Researcher: This site mixes hydrophobic side chains with polar groups and loop backbone, so a binder has to cover the first without leaving the others short of hydrogen bonds. The target is a ricin B lectin domain-containing protein from Agaricaceae: MAAPPSGKIFRIFCKAFQKATAYTTSDSCAPISFSNVPAGGSFGQWTWTTRSGGPSNVGMFTNGGNPGYATARDGKVVVCPQAQLGSNDQIVWELVDNHDGTFLVQIPQSKLIWGVDSNSNLVITDAQKGTGASQQFAFA

The binder is a nanobody, which starts as: DVQLQESGGGLVQAGGSLRLSCAASGSTSNIFFMGWWRQAPGKEREFVARIDSDKTTKLADSVKGRFTISIDSAENTLALQMNRLKPEDTAVYYCFAIEDRIYWGQGTQVTVSS

A model of the two together, with the target as the first chain:
Amino acid sequence: MAAPPSGKIFRIFCKAFQKATAYTTSDSCAPISFSNVPAGGSFGQWTWTTRSGGPSNVGMFTNGGNPGYATARDGKVVVCPQAQLGSNDQIVWELVDNHDGTFLVQIPQSKLIWGVDSNSNLVITDAQKGTGASQQFAFA
Amino acid sequence: DVQLQESGGGLVQAGGSLRLSCAASGSTSNIFFMGWWRQAPGKEREFVARIDSDKTTKLADSVKGRFTISIDSAENTLALQMNRLKPEDTAVYYCFAIEDRIYWGQGTQVTVSS
């Protein structure tokens, strides 16, 4: 699978799961979780936005059901509306190609990446502690 | 890092016009969006307008036809032209920019008297 094209709707898969995809809920700053249930239609749909003229692998995720940005906050990845974002909230992500159809999703210029925890929640993990299947993501 | 400085706020009678400016400085070459939110006393922040890096604009329904957003890319200066102002437009207007994260200005007061 290739990196998501800007403006196209996709689902987010984690290599640790066969069918589960990322979804959120309607709450403000709602957690992102993985589920086999075709959860919420639009709440499982994402878009990728890049800067015009910028690199295609640096951008932001937005959710179809919960307006807001995928945001790193307090070790978790949540969907927060823009009005609730502060100076410590990271909303820009870098896709690092693993060359097998999956990517690491990284806070730029750091070792901090997406991972899925034992409760199927999307969290921030340290790439130096592992980049296994629970840190490898695909977009389709 | 991006620093934002708003100007152009003030007191104006209903039906009047104001032009807000927001000067962006620092590392500004990678900005995704710039725009405006506003906050009236006792209310939550409200989206007003944004312009993205390809100059596509979006305005809140409450200001469409009255407000225009533009950017002078040579000076990295965002403008909000506000026409036919109403008392309900009274608020602190905050400039924002999204680059690596969101940056907010300090706000500028707009007061529309009847």
């Amino acid at each position: 699978m290739a990196a998501p094209p800007s403006g196209k709707i996709f689902r987010i898969f984690c290599k640790a799961f066969q069918k589960a995809t990322a979804y959120t809920t309607s709450d403000s700053c709602a957690p992102i979780s993985f589920s086999n249930v075709p959860a919420g239609g639009s709440f499982g749909q994402w878009t990728w936005t890049t800067r015009s003229g910028g690199p295609s692998n640096v951008g932001m995720f937005t959710n179809g059901g919960n307006p807001g940005y995928a945001t790193a906050r307090d070790g978790k990845v949540v969907v927060c509306p823009q009005a609730q974002l502060g100076s410590n909230d990271q909303i820009v992500w870098e896709l690092v190609d693993n060359h097998d159809g999956t990517f690491l999703v990284q806070i730029p210029q750091s070792k901090l990446i997406w991972g899925v925890d034992s409760n199927s929640n999307l969290v921030i993990t340290d790439a130096q502690k592992g980049t296994g299947a629970s840190q490898q993501f695909a977009f389709a | 890092d991006v620093q934002l400085q708003e100007s152009g706020g003030g007191l104006v009678q209903a039906g009047g016009s104001l032009r807000l400016s927001c000067a962006a400085s620092g590392s500004t070459s990678n900005i995704f969006f710039m725009g405006w939110w506003r906050q009236a006393p006792g209310k939550e922040r409200e989206f007003v307008a944004r312009i993205d890096s390809d100059k596509t604009t979006k305005l809140a329904d409450s200001v469409k036809g009255r407000f225009t957003i533009s950017i002078d890319s040579a000076e990295n200066t965002l403008a909000l032209q506000m026409n036919r102002l109403k008392p309900e437009d009274t608020a602190v207007y905050y400039c924002f920019a999204i680059e690596d994260r969101i940056y907010w200005g300090q706000g500028t007061q707009v007061t529309v008297s009847s």

Modeller: The structures and binding effects here are plausible, but all are computed, not measured. Numbering runs sequentially along each chain and follows no antibody scheme.

Researcher: What does I102F do in the binder's CDR3?

Modeller: Predicted affinity falls sharply. I102 rests against target Q82 and L85, whereas the variant cannot be placed reliably on the target. The larger ring may not fit the interface as it is arranged here. The starting sequence remains the working design.

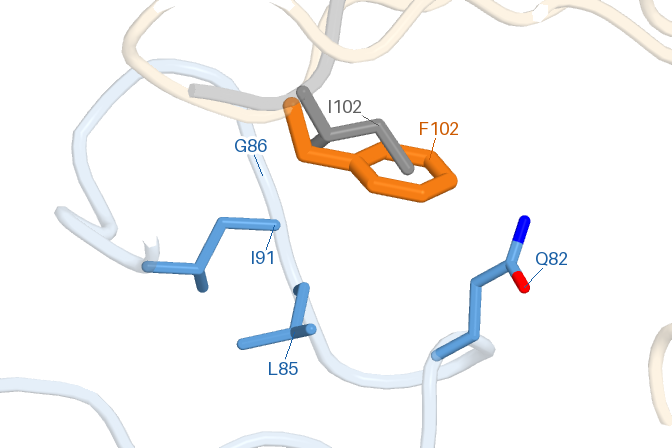
I102F is shown with the old side chain in gray, the new one in orange, and target Q82, L85, G86 and I91 in blue. Dashes in these pictures mark polar contacts in a single prediction; the text goes by what most predictions agree on, which may be fewer bonds.

Researcher: And F33N, in CDR1?

Modeller: The modelled interaction gets stronger. F33 lies against target M60, while the smaller, polar asparagine only grazes M60 and Y69. Elsewhere, binder R101 settles against target S87, and binder W104 against target Q82. Removing the ring may let the nanobody seat more closely. N33 joins the working design.

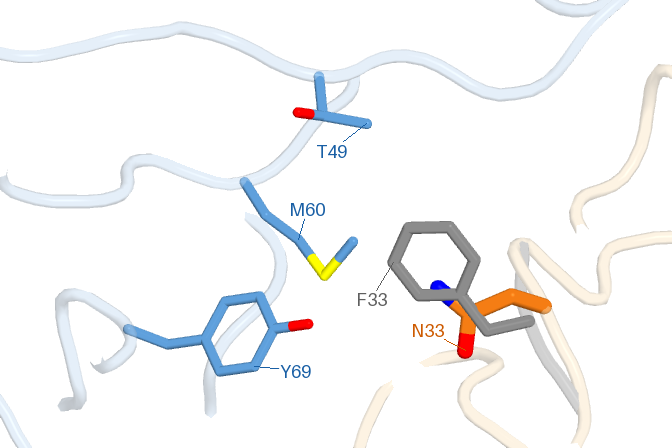
F33N is shown with target T49, M60 and Y69.

Researcher: What about I31F, in the same loop?

Modeller: Predicted binding is improved, and F31 is kept. Both side chains only brush target R51, so their contacts don't explain the gain. Binder N30 now hydrogen-bonds to R51 through a backbone group in place of its earlier bond, which may reflect a small shift in the loop.

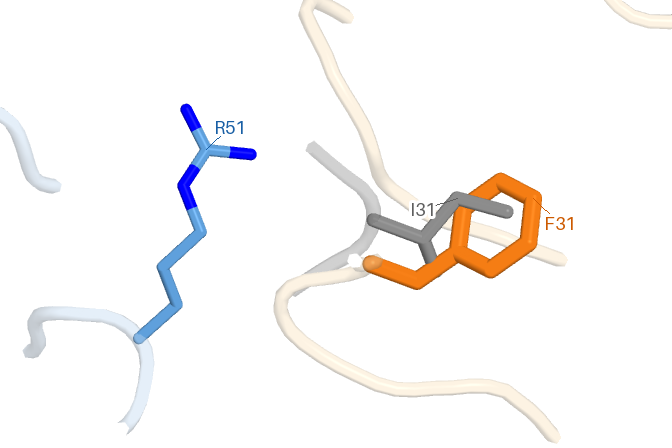
I31F is shown beside target R51.

Researcher: How does I102F fare with those CDR1 mutations present?

Modeller: It is predicted to bind far worse. Isoleucine fits against target Q82, L85 and G86, but phenylalanine again leaves no dependable bound arrangement. N33 and F31 are apparently not enough to accommodate it, so I102 stays.

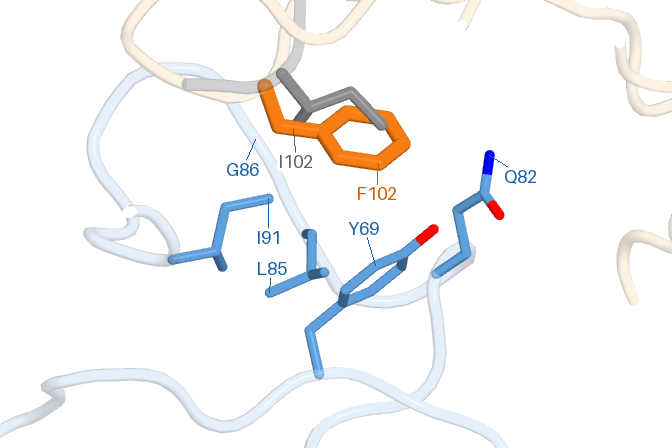
I102F is shown with target Y69, Q82, L85, G86 and I91.

Researcher: What happens with S53R, in CDR2?

Modeller: The modelled interaction gets much weaker. Binder S53 nestles against target S52 and hydrogen-bonds to its backbone. Arginine loses that bond and hardly meets S52, probably because it is too long to put a polar group where the serine hydroxyl sits. Serine is retained.

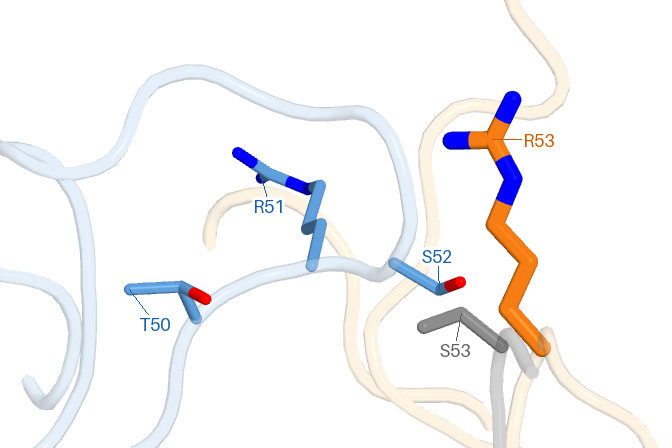
S53R is shown with target T50, R51 and S52.

Researcher: And a shorter side chain there, with S53D?

Modeller: Predicted binding is greatly reduced, and S53 stays. No trustworthy placement emerges to compare with serine's hold on target S52. Aspartate cannot donate a hydrogen bond as a hydroxyl can, and its charge is costly to bury. Since both charges fare badly, the position seems to suit something small and neutral.

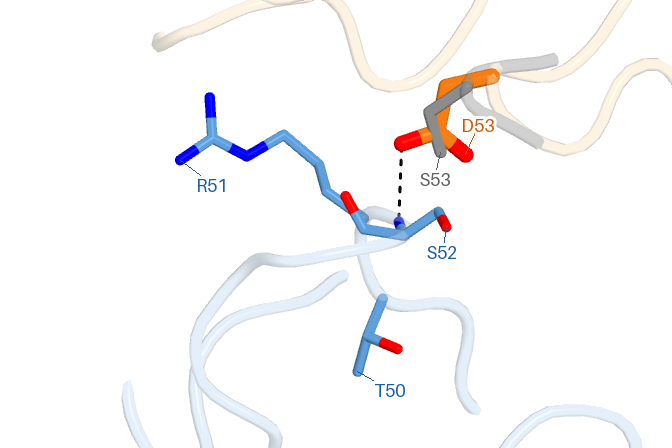
S53D is shown with target T50, R51 and S52.

Researcher: Back in CDR1, what does F32M do?

Modeller: It is predicted to weaken binding severely. F32 spans target T50, R51, V58, G59, M60 and V92, and methionine reaches all of these except T50. Hydrophobicity alone therefore seems insufficient: a flat, rigid ring probably fills this patch better than a flexible chain. F32 remains.

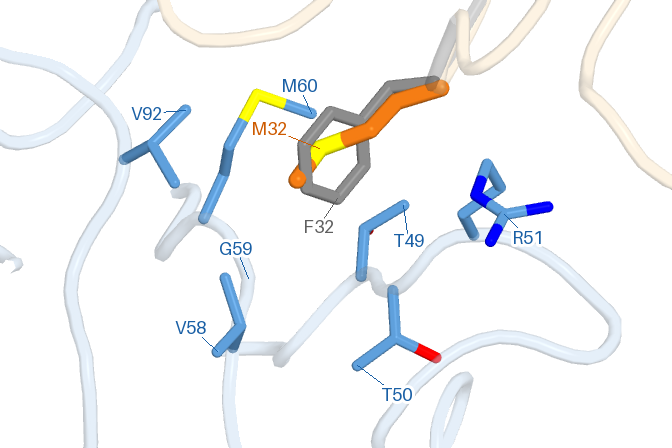
F32M is shown with target residues including T50, R51, V58, G59, M60 and V92.

Researcher: How about E99L, in CDR3?

Modeller: Predicted affinity rises, so L99 is carried forward. Glutamate makes only glancing contact with target R51 and V92, and leucine only with V92. No new contact accounts for the gain. One possibility is that the mutation removes a charge that loses water on binding without finding a good partner.

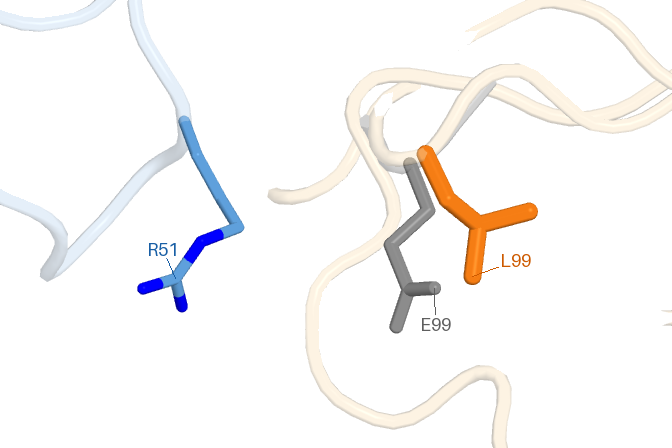
E99L is shown with target R51.

Researcher: What does I102E do in that loop?

Modeller: This variant is predicted to bind much worse and is set aside. Isoleucine's fit against target Q82, L85 and G86 gives way to a complex too uncertain to interpret. A carboxylate is probably a poor neighbour for the hydrophobic L85.

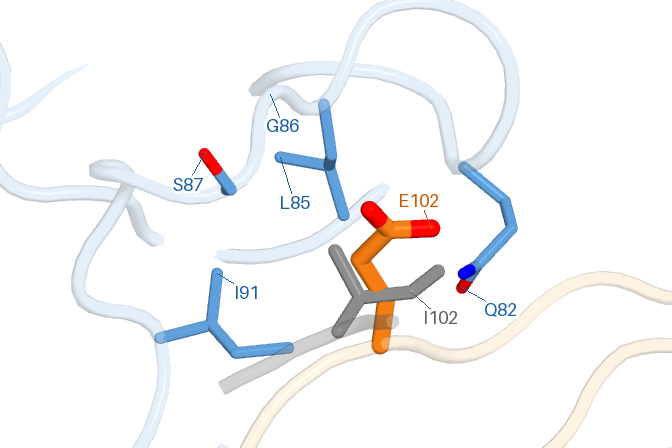
I102E is shown with target Q82, L85, G86, S87 and I91.

Researcher: What comes of N33E and I102F together?

Modeller: The pair is predicted to strengthen binding, and both enter the working design. Where N33 only skims target M60 and Y69, the longer E33 hydrogen-bonds to Y69 and Q82, whose hydroxyl and amide can donate to a carboxylate. F102 keeps isoleucine's contacts with target Q82 and L85, trades G86 for I91, and forms backbone-to-backbone hydrogen bonds with N88 and D89.

The neighbours adjust too. Binder W37 gains a hydrogen bond to target Q82, binder D100 a backbone bond to target Q90, and binder F32 a contact with target V58. Binder R101 lets go of target S87, and binder W104 of target Q82. This suggests that CDR3 reseats around the ring. E33 may make that possible, but L99 is also new since the earlier I102F variants, so the cause is not isolated.

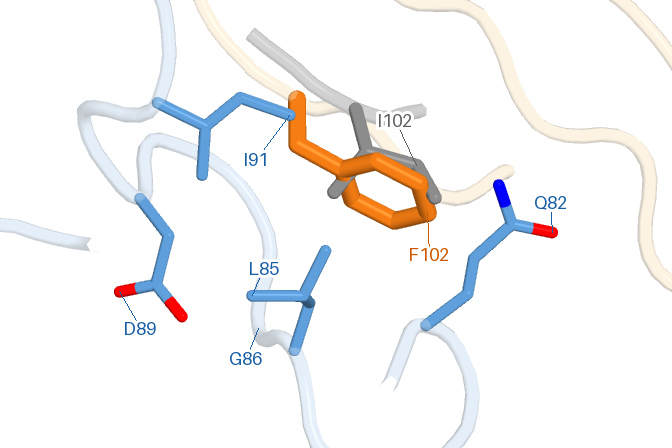
I102F is shown with target Q82, L85, G86, D89 and I91.

Researcher: What is the effect of F31Y, in CDR1?

Modeller: Predicted binding is essentially unchanged. Either ring has only marginal contact with target R51, and the added hydroxyl appears to find no partner. The working design keeps F31.

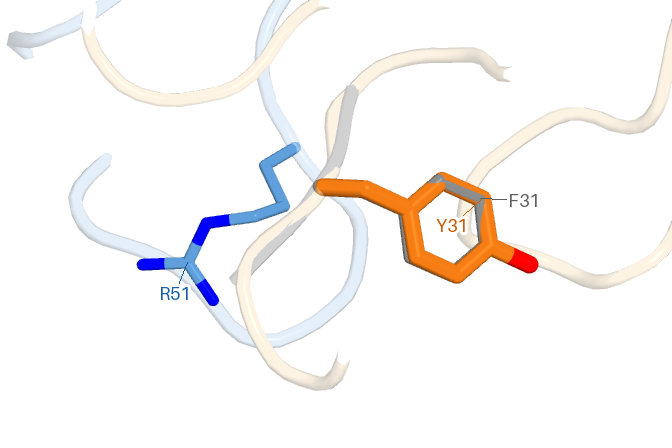
F31Y is shown beside target R51.

Researcher: And I98P, in CDR3?

Modeller: Predicted affinity falls steeply, so I98 stays. Isoleucine covers target M60, Y69 and I91, a largely hydrophobic cluster, while the proline variant has no reliable position on the target. Proline offers less reach, restricts the backbone and removes its amide hydrogen, any of which could disturb the fit.

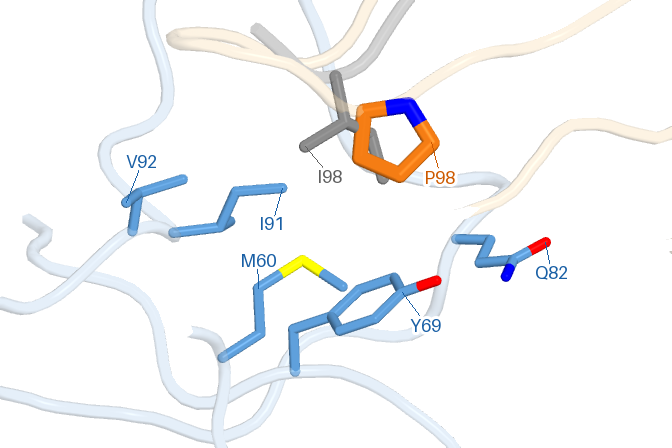
I98P is shown with target M60, Y69, Q82, I91 and V92.

Researcher: What about F31W in CDR1 combined with F96Q in CDR3?

Modeller: The modelled interaction gets weaker, and neither is kept. W31, like F31, scarcely reaches target R51. Q96 replaces the ring's contact with target Q82 by a hydrogen bond, and binder R101 gains one to the backbone of target N88. However, hydrogen bonds are lost from binder N30, E33 and W37 to target R51, Y69 and Q82, respectively. The new amide may upset the network around Q82, though its effect cannot be separated from that of W31.

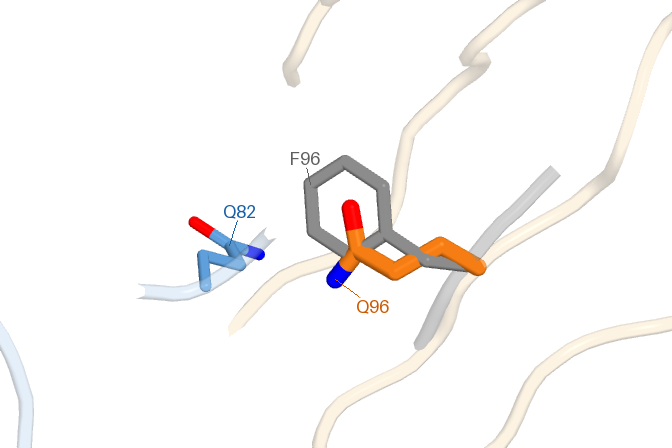
F96Q is shown with target Q82.

Researcher: How does R101Q fare, in CDR3?

Modeller: Predicted affinity holds about level. Arginine lies along target N88 and Q90 and hydrogen-bonds to Q90; glutamine keeps those contacts and also bonds to N88. The positive charge thus seems dispensable, and an extra hydrogen bond need not bring a net gain. R101 remains.

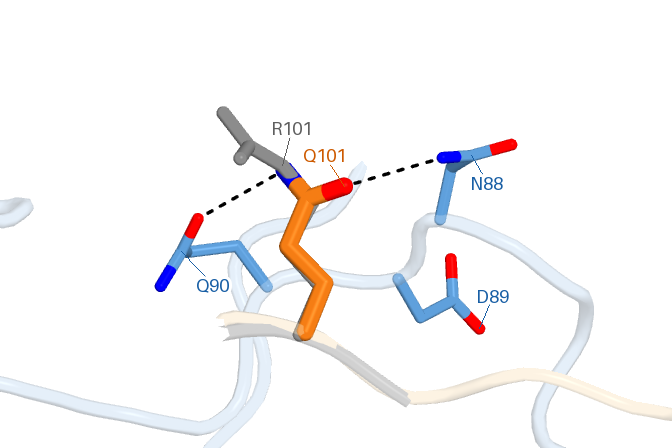
R101Q is shown with target N88, D89 and Q90.

Researcher: What happens with F102I, leaving E33 in place?

Modeller: Predicted binding is reduced. Isoleucine contacts target Q82, L85 and G86 but lacks phenylalanine's reach to I91 and the backbone bonds to N88 and D89. Binder R101 shifts from target N88 and Q90 toward the backbone of S87, binder W104 moves from target G86 to A83, and binder R45 also meets A83. This variant isolates position 102: phenylalanine is favored in this setting, despite its poor showing in the earlier ones, and it stays.

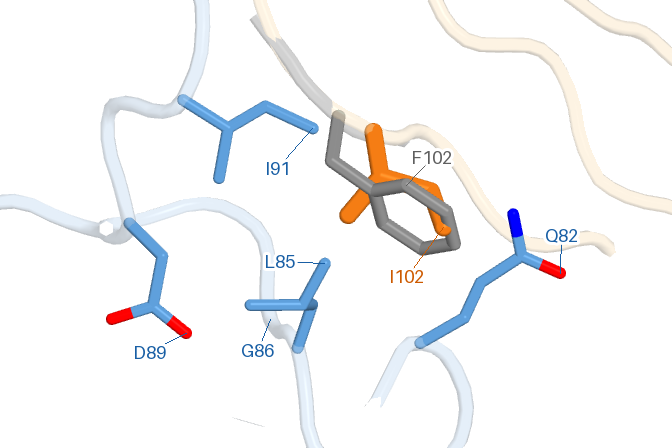
F102I is shown with target Q82, L85, G86, D89 and I91.

Researcher: Which design comes out best overall?

Modeller: The one carrying I31F, F33E, E99L and I102F relative to the start. It is predicted to bind far better than the starting nanobody, and its interface is modelled with confidence. Its sequence is: DVQLQESGGGLVQAGGSLRLSCAASGSTSNFFEMGWWRQAPGKEREFVARIDSDKTTKLADSVKGRFTISIDSAENTLALQMNRLKPEDTAVYYCFAILDRFYWGQGTQVTVSS

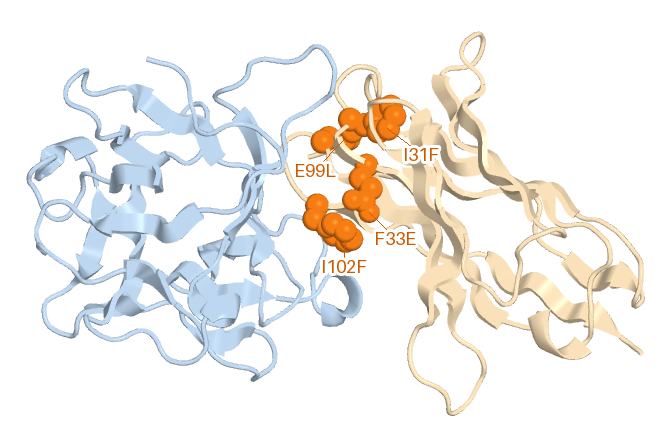
The whole final complex is shown with the target in pale blue, the binder in pale orange, and side chains that differ from the start as orange spheres.

Researcher: So what does this target want from a binder?

Modeller: The predictions favor hydrophobic anchors edged by hydrogen bonds. On the binder, that means an aromatic F32 over the target patch around M60 and V92, a branched I98 against target M60, Y69 and I91, and a small S53 bonded to the backbone of target S52. They favor F102 against target L85 and I91 when L99 and E33 are present, with the glutamate bonding to target Y69 and Q82. Binder W37 and F96 flank that Q82, and binder W104 holds the target loop from L85 to S87.

There is more latitude at binder position 31, where phenylalanine or tyrosine serves, and at 101, where arginine or glutamine does. Leucine is preferred to glutamate at 99. The predictions argue against methionine at 32, larger charged residues at 53, proline at 98, glutamate at 102, W31 paired with Q96, and F102 without its accompanying mutations.